Student: What chemical problem does this site on the Clostridia [ribosomal protein bS18]-alanine N-acetyltransferase pose?

Tutor: Its strands and loops mix greasy, aromatic and charged side chains. A binder must cover nonpolar surface while replacing the hydrogen bonds that buried polar groups lose with water. All structures and outcomes here are computed, not measured, with effects judged by comparing modelled interfaces.

Student: The target is: MSLEIYPMELSDFQKIEPILYEKFDDFWTPNIFKGELENQNSYYFVAKNDDFIVGFAGISLCFDEATVTNIVIHKENRNLGIGSQLLEKLIQIAKQKNCTSITLEVNEKNIAAIQLYKKFHFETVGLRKQYYNHTDNAIIMTKILPKQ

The starting design, an 89-residue minibinder, is: QPPLILEAKGGRSFELELDSPLAAVELVEQPSENTFRLRVDDVSIELTFFDNGTYEYTPTRESEDGTPYFLRVRAADGTVRILPLERRR

Computed backbone of the complex, before any changes:
């Protein structure tokens, strides 16, 4: 019942790695994630309900622009506001780092995620064809961040 | 590497720059006024700019594991877009 957001550590990833594909629909390997944690321009956060990891998300800074590198929610915990809280944290970090925009990509069939991003004022700006498993398109969405 | 400049329909100009010092973007060919075939390391992409300001692109193949990178596209009016190019798996 109590959802809290923490900076993500390698040990958090190691706890969910065995179920990452089945329960989070995510395909990152430990090497990819370790590389993200070692990247000084990347910031990762884990969402925990009590002590159970229910999601994680990260952002990477490129020049004065931000990109969401991953945002995944445990299958059985979707539609409970976890995605909103993770996204709010990523936006907060992008603003703190004086980014002018934040961009993400989302599977065109993931209607729930697209609706969430539109609620946060992300707008569709492009398409990356056949990105997901060489079949589904990625919709590219961008939110403009006002000067802080 | 200096930014790559693309000229599209109606004289629209786009400045492309990679966020990685280990790679360069180059124009291989321009099949139409709004479509560009680019090469970034061993990855080919086809990028199209539509009249309404949106874009579409396709990589030609998955890259092996490596450093992720992003293409920054700056239009003449100052609009900036970030295109994720490759995320290794």
């Amino acid at each position: 019942m109590s959802l809290e957001i923490y900076p993500m550590e390698l040990s958090d990833f190691q706890k969910i790695e065995p179920i990452l594909y089945e329960k989070f629909d995510d395909f990152w390997t430990p090497n990819i994630f370790k590389g993200e944690l070692e990247n000084q321009n990347s910031y990762y956060f884990v969402a925990k309900n009590d002590d159970f990891i229910v999601g994680f998300a990260g952002i990477s800074l490129c020049f004065d622009e931000a990109t969401v590198t991953n945002i995944v929610i445990h299958k059985e915990n979707r539609n409970l506001g976890i995605g909103s809280q993770l996204l709010e944290k990523l936006i907060q970090i992008a603003k703190q780092k004086n980014c002018t925009s934040i961009t993400l990509e989302v599977n065109e069939k993931n209607i729930a995620a697209i609706q969430l991003y539109k609620k946060f004022h992300f707008e569709t700006v492009g398409l990356r064809k056949q990105y997901y498993n060489h079949t589904d398109n990625a919709i590219i969405m961008t939110k403009i961040l006002p000067k802080q | 590497q200096p930014p790559l400049i693309l000229e599209a329909k109606g004289g629209r100009s786009f400045e492309l720059e990679l966020d990685s010092p280990l790679a360069a973007v180059e124009l291989v060919e321009q099949p139409s006024e709004n479509t560009f075939r680019l090469r970034v390391d061993d990855v080919s992409i086809e990028l199209t700019f539509f009249d309404n300001g949106t874009y579409e692109y396709t990589p030609t193949r998955e890259s092996e594991d490596g450093t992720p990178y992003f293409l920054r596209v700056r239009a003449a009016d100052g609009t900036v877009r970030i295109l994720p190019l490759e995320r290794r798996r």

How does it sit?

Tutor: Its strand 6 pairs with the target's backbone at V125, L127 and K129, while other residues meet the target's C62, F63 and E65. Each step mutates the binder and is compared with the parent sequence, the best so far.

Student: What does P84→N + R88→Q do?

Tutor: The modelled interface improves, making this the parent sequence. On strand 8, asparagine adds a hydrogen bond to target E105 that proline cannot donate. In the tail, arginine only grazes target I32, whereas glutamine bonds to the target's Q130 backbone and lies against Y131. Either mutation could be responsible.

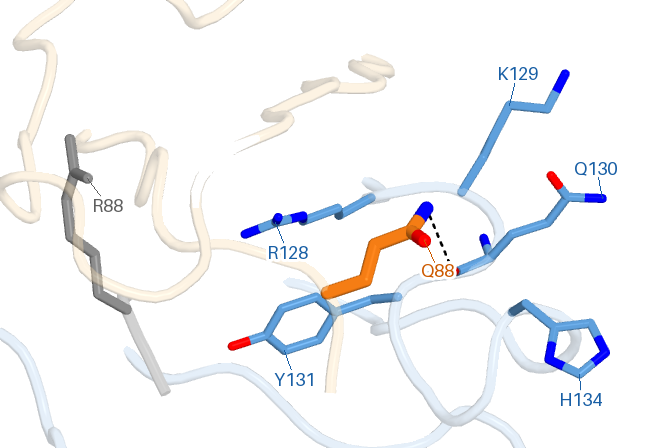
R88→Q near target Q130 and Y131, with the old binder laid onto the new pose, the old side chain gray, the new orange and target residues blue. These views use one predicted model apiece and draw its polar contacts as dashes; a bond that most other predictions lack is treated as absent in the text.

Student: And D19→F + Y55→T?

Tutor: Predicted affinity is far lower, with no reliable pose. The parent's loop residue D19 touches target C62 and F63, and Y55 on strand 6 covers target V125, G126 and I140. Threonine may be too small for that patch, though D19→F could also matter.

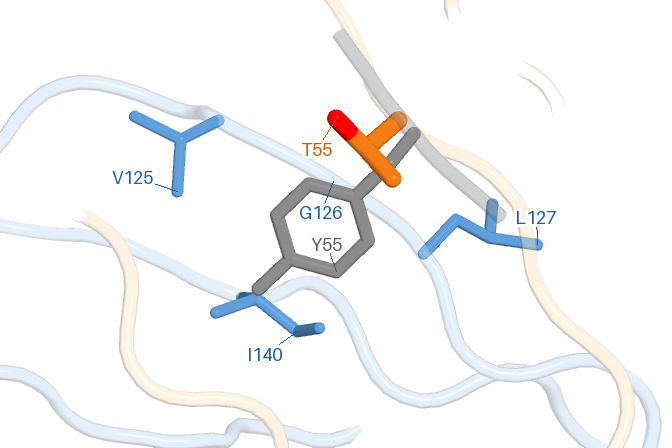
Y55→T beside target V125, G126, L127 and I140.

Student: What about T58→I + Q88→Y?

Tutor: The score is essentially unchanged, so the parent stays. Isoleucine on strand 6 reaches target K129 better, and tyrosine rests on target Y131 and H134 but gives up glutamine's hydrogen bond. Gains and losses may cancel.

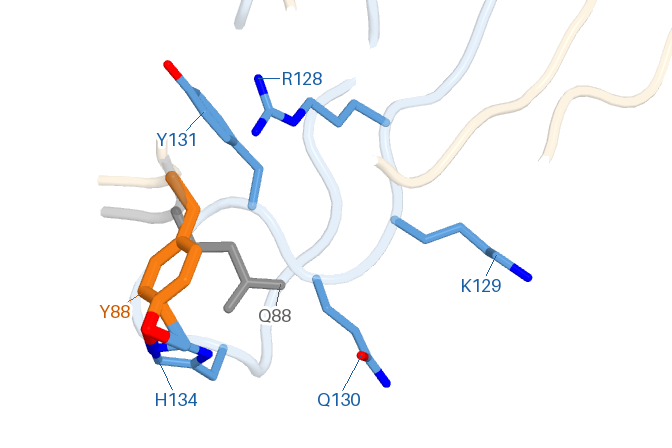
Q88→Y near target Q130, Y131 and H134.

Student: How does E56→R + R89→E fare?

Tutor: The modelled interface deteriorates sharply, leaving no trustworthy pose. E56 on strand 6 normally forms a salt bridge with target K129, which arginine would probably repel. Terminal R89 lies along target Y131 and Y132. Either charge reversal could be to blame.

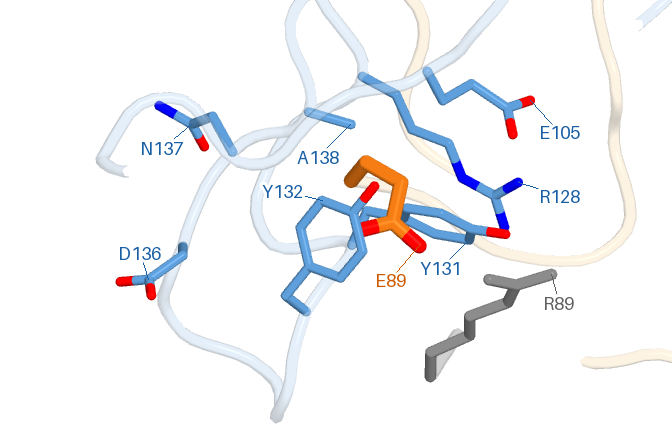
R89→E near target Y131 and Y132, with the variant laid onto the earlier pose.

Student: Y57→L alone?

Tutor: It is inferior by the score. Leucine keeps strand 6's backbone bonds and still touches target R128, but loses tyrosine's side-chain packing on target L127 and I140. The broad ring seems to fill this space better.

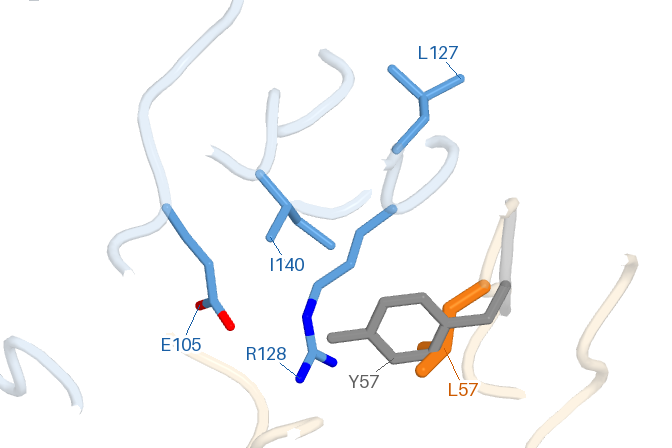
Y57→L among target L127, R128 and I140.

Student: And R72→I + E86→D?

Tutor: Predicted affinity holds about level, and neither is kept. Isoleucine on strand 7 adds target C62 to arginine's contact with F63, while binder D19 and F70 each lose a contact there. Tail residue 86 bonds to target R128 through its backbone, which aspartate preserves.

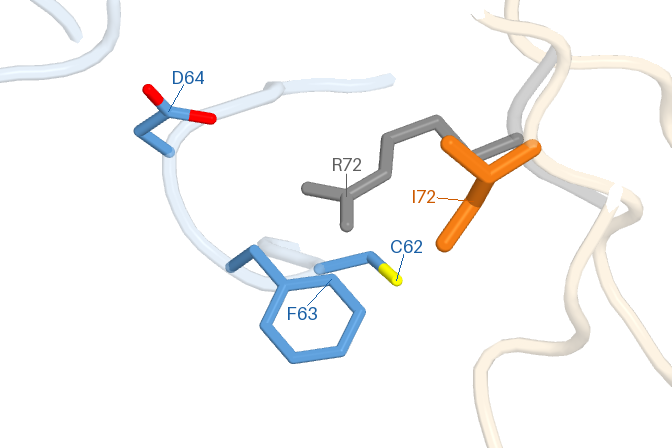
R72→I beside target C62 and F63.

Student: What follows from I82→Q?

Tutor: Predicted affinity is much lower, and no dependable pose emerges. Isoleucine on strand 8 rests against target E65. Even beside that acid, a nonpolar side chain seems preferable, perhaps because burying an amide is costly.

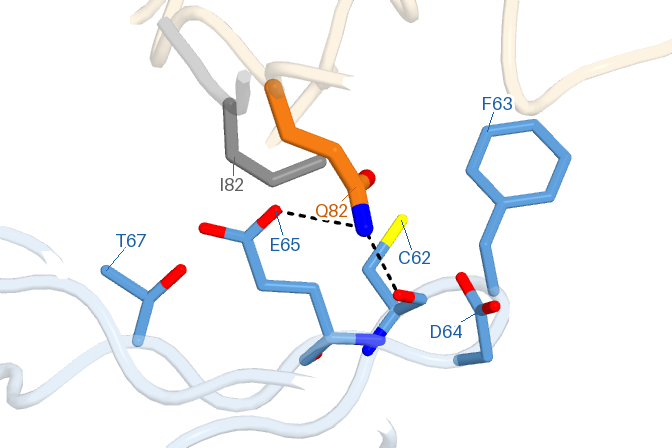
I82→Q near target E65 and T67.

Student: Y57→W + T58→E + R89→D?

Tutor: This is far inferior by the score, without a credible pose. Tryptophan may crowd Y57's space by target R128, glutamate adds charge near target K129, and aspartate shortens the residue lying on target Y131 and Y132. Their effects cannot be separated.

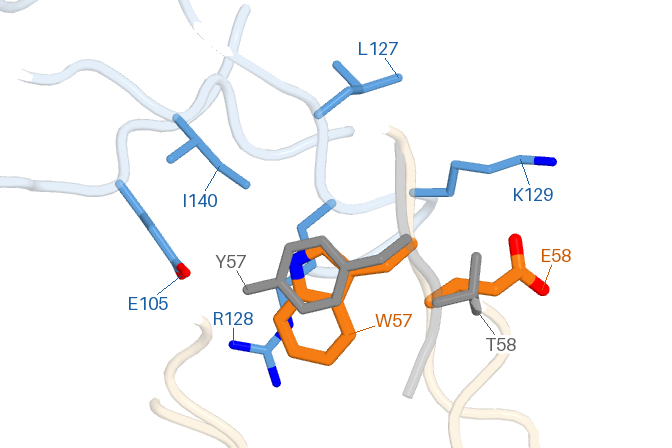
Y57→W and T58→E near target L127, R128, K129 and I140.

Student: What about E17→Y + P59→A + E86→L?

Tutor: The modelled interface is about as good, so the parent stands. Residue 17 on strand 2 leaves target F63. Alanine on strand 6 trades proline's packing on target R128 for a backbone bond, and leucine retains the one from position 86, suggesting that side chain matters little.

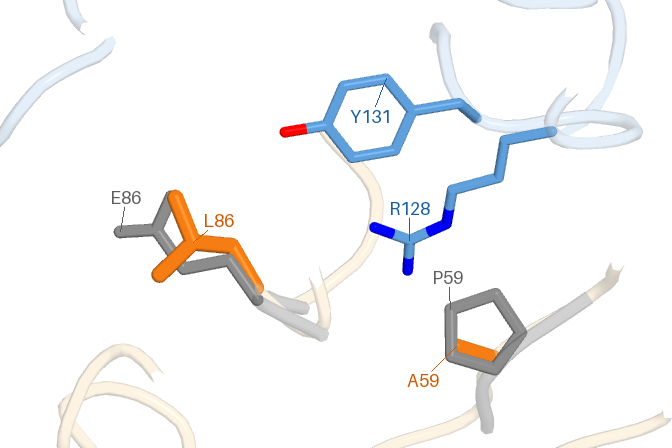
E86→L and P59→A near target R128 and Y131.

Student: And P68→R?

Tutor: Predicted affinity is higher, and the mutation joins the parent sequence. This loop proline has no lasting target contact, but arginine reaches E36 on a target helix to form a salt bridge. Another appears between binder E62 and target R128, so both pairings plausibly contribute.

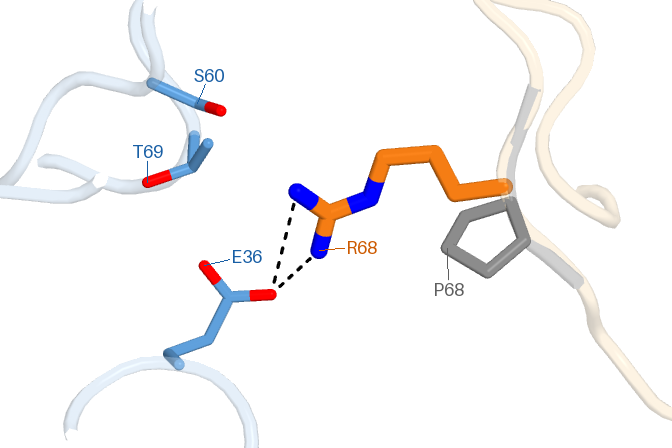
R68, replacing proline, near target E36, S60 and T69.

Student: How about T58→F + R72→Q + R89→Q?

Tutor: The modelled interface deteriorates badly, and the pose becomes uncertain. In the parent, T58 touches target K129, R72 touches target F63, and R89 bonds to the target's T69 backbone. Losing arginine's reach or charge may hurt, but no mutation is isolated.

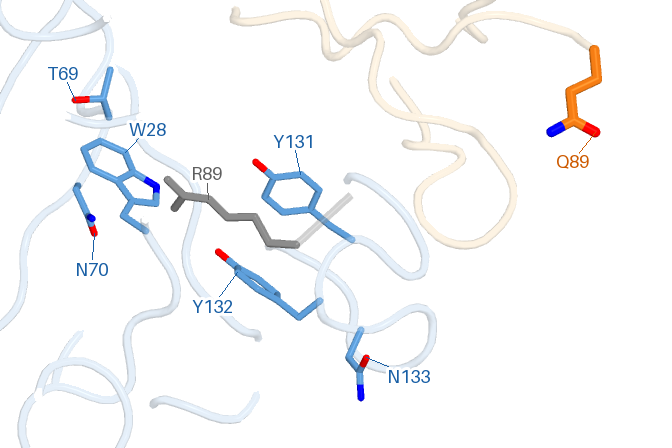
R89→Q near target T69, N70 and Y131, with the variant laid onto the earlier pose.

Student: E17→K + E56→Y?

Tutor: Predicted affinity is far lower, with no convincing pose. E17 normally meets target F63, and tyrosine cannot reproduce E56's salt bridge to target K129. Both replacements of E56 fare poorly, hinting that the acid matters, although each has a companion mutation.

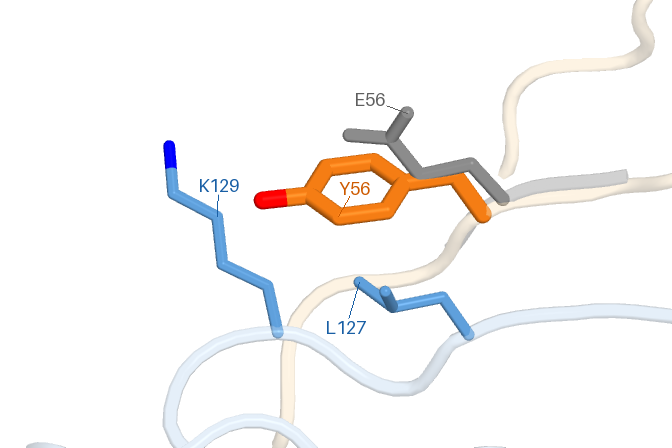
E56→Y beside target L127 and K129.

Student: What does N34→D + Y55→F + E86→G give?

Tutor: It is superior by the score and becomes the parent sequence. Phenylalanine keeps tyrosine's contacts with target V125, G126 and I140, so the hydroxyl looks dispensable. Glycine keeps the backbone bond to target R128, and loop residue 34 makes no stable contact either way. The contacts don't explain the gain.

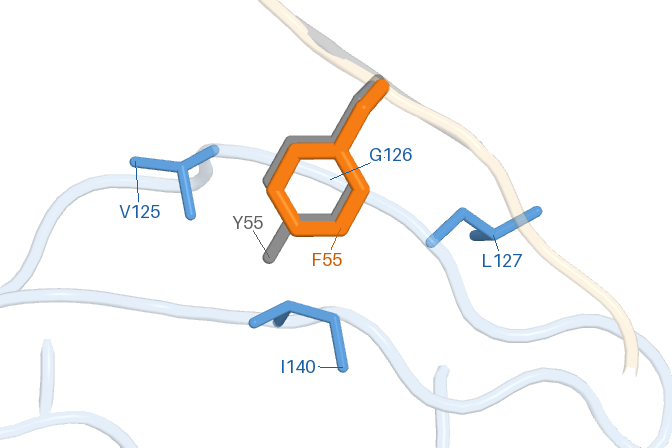
Y55→F beside target V125, G126, L127 and I140.

Student: And R81→T?

Tutor: The modelled interface deteriorates. Arginine on strand 8 lies against target V125, presumably using its long hydrocarbon stem, while threonine scarcely reaches it.

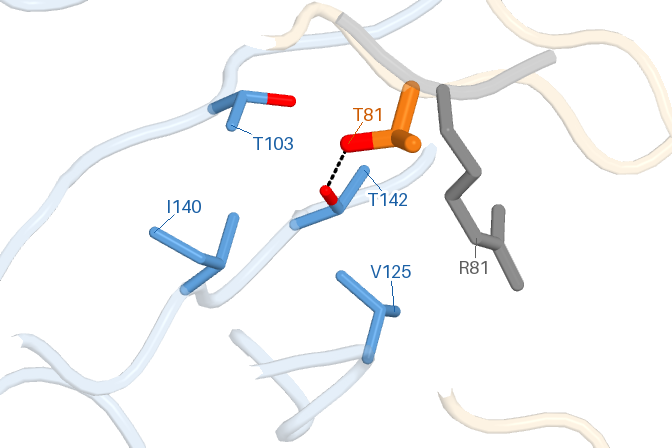
R81→T near target T103, V125 and I140.

Student: What about R81→I?

Tutor: Predicted affinity is lower by a wide margin. Isoleucine has no consistent target contact, and binder E62 loses its salt bridge to target R128. Both short, branched replacements suggest that greasiness cannot substitute for arginine's length or charge.

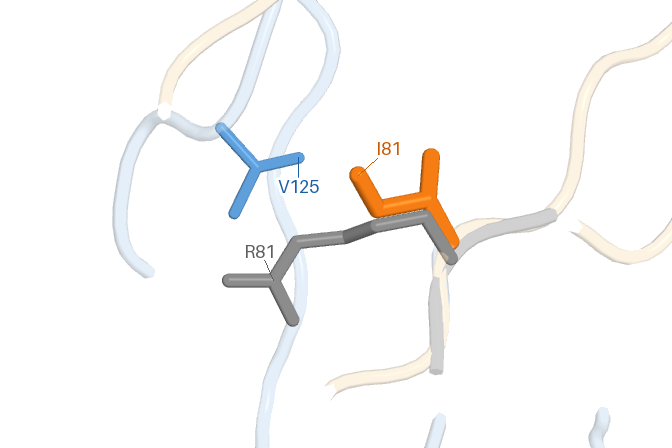
R81→I near target V125.

Student: F55→N + I82→L?

Tutor: The variant is greatly inferior by the score. Asparagine keeps the strand's backbone bonds but loses the ring's packing on target V125, G126 and I140. Leucine retains target E65 but loses T67. Strand pairing alone appears insufficient, whichever loss dominates.

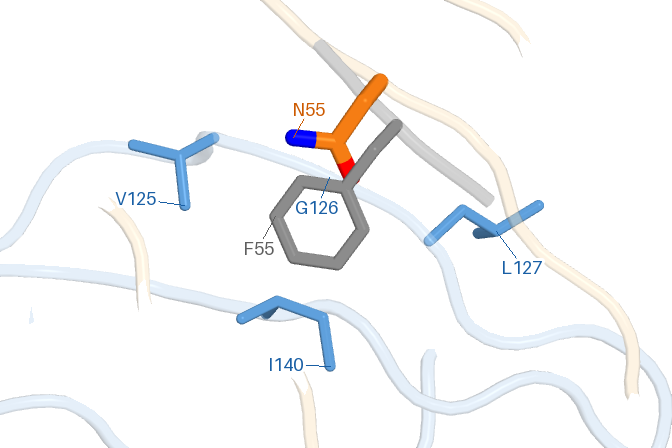
F55→N beside target V125, G126, L127 and I140.

Student: And D19→L + F55→V + R89→E?

Tutor: The modelled interface deteriorates severely, with no reliable pose. Leucine replaces the acid by target C62 and F63, and valine removes the ring over target V125. The parent's R89 now forms a salt bridge with target D26 and bonds to N70, so glutamate would probably be repelled. Any of the three could contribute.

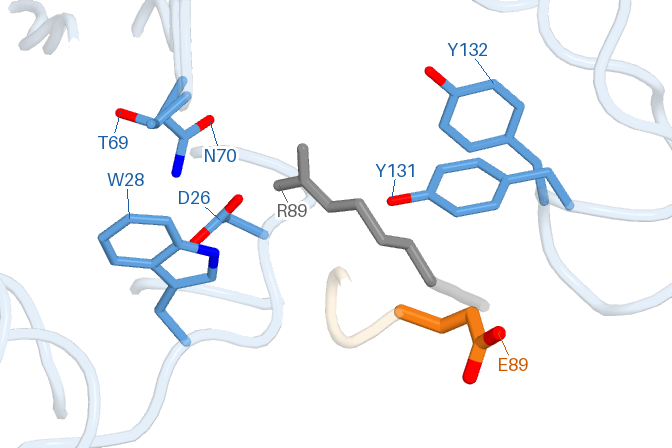
R89→E near target D26, N70, Y131 and Y132.

Student: What does D19→G + E62→L do?

Tutor: Predicted affinity is lower. Glycine only brushes target C62 and F63, and leucine forfeits loop residue E62's salt bridge to target R128. The tail also loses bonds to target H134 and D26, so the cost may be spread out.

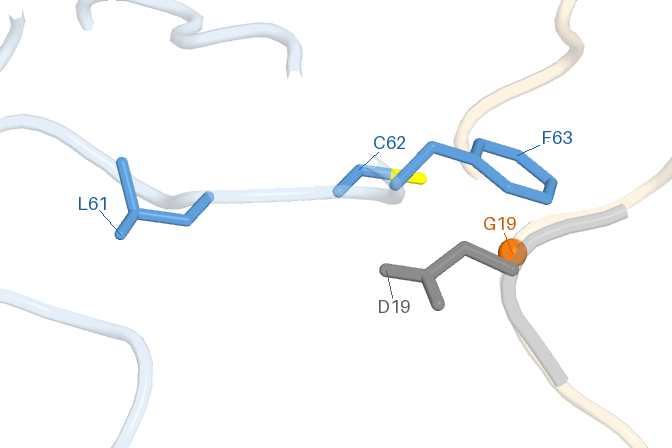
D19→G beside target L61, C62 and F63.

Student: Which design is best overall?

Tutor: The one carrying N34→D + Y55→F + P68→R + P84→N + E86→G + R88→Q. Its modelled interface is confidently placed and far superior to the start.

Its sequence is: QPPLILEAKGGRSFELELDSPLAAVELVEQPSEDTFRLRVDDVSIELTFFDNGTFEYTPTRESEDGTRYFLRVRAADGTVRILNLGRQR

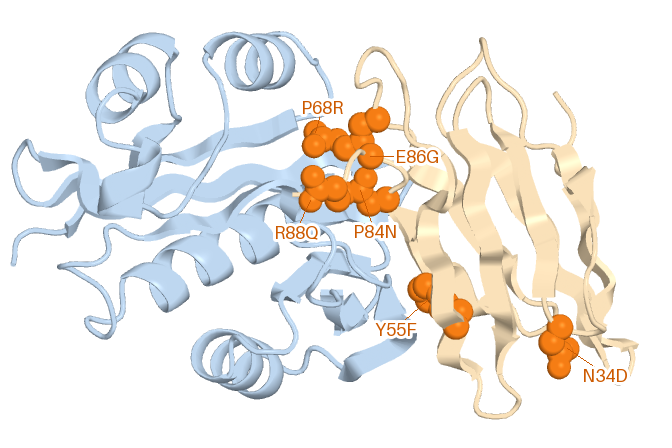
The final complex, with the target pale blue, the binder pale orange and side chains differing from the start as orange spheres.

Student: So what does this target want?

Tutor: The predictions favor a strand paired with target V125, L127 and K129, carrying aromatic rings at binder positions 55 and 57, with nonpolar isoleucine at 82 and long arginine at 81. They favor complementary charges: binder R68 for target E36 and, less certainly, E56 for K129, E62 for R128 and R89 for D26. Hydrogen-bonding amides at binder 84 and 88 appear helpful together, while 86 tolerates varied side chains.

They disfavor leucine at 57, glutamine at 82 and short, branched residues at 81. Shrinking 55, replacing D19 or removing the charge at 56 or 89 also looks risky, though that evidence comes only from combined mutations.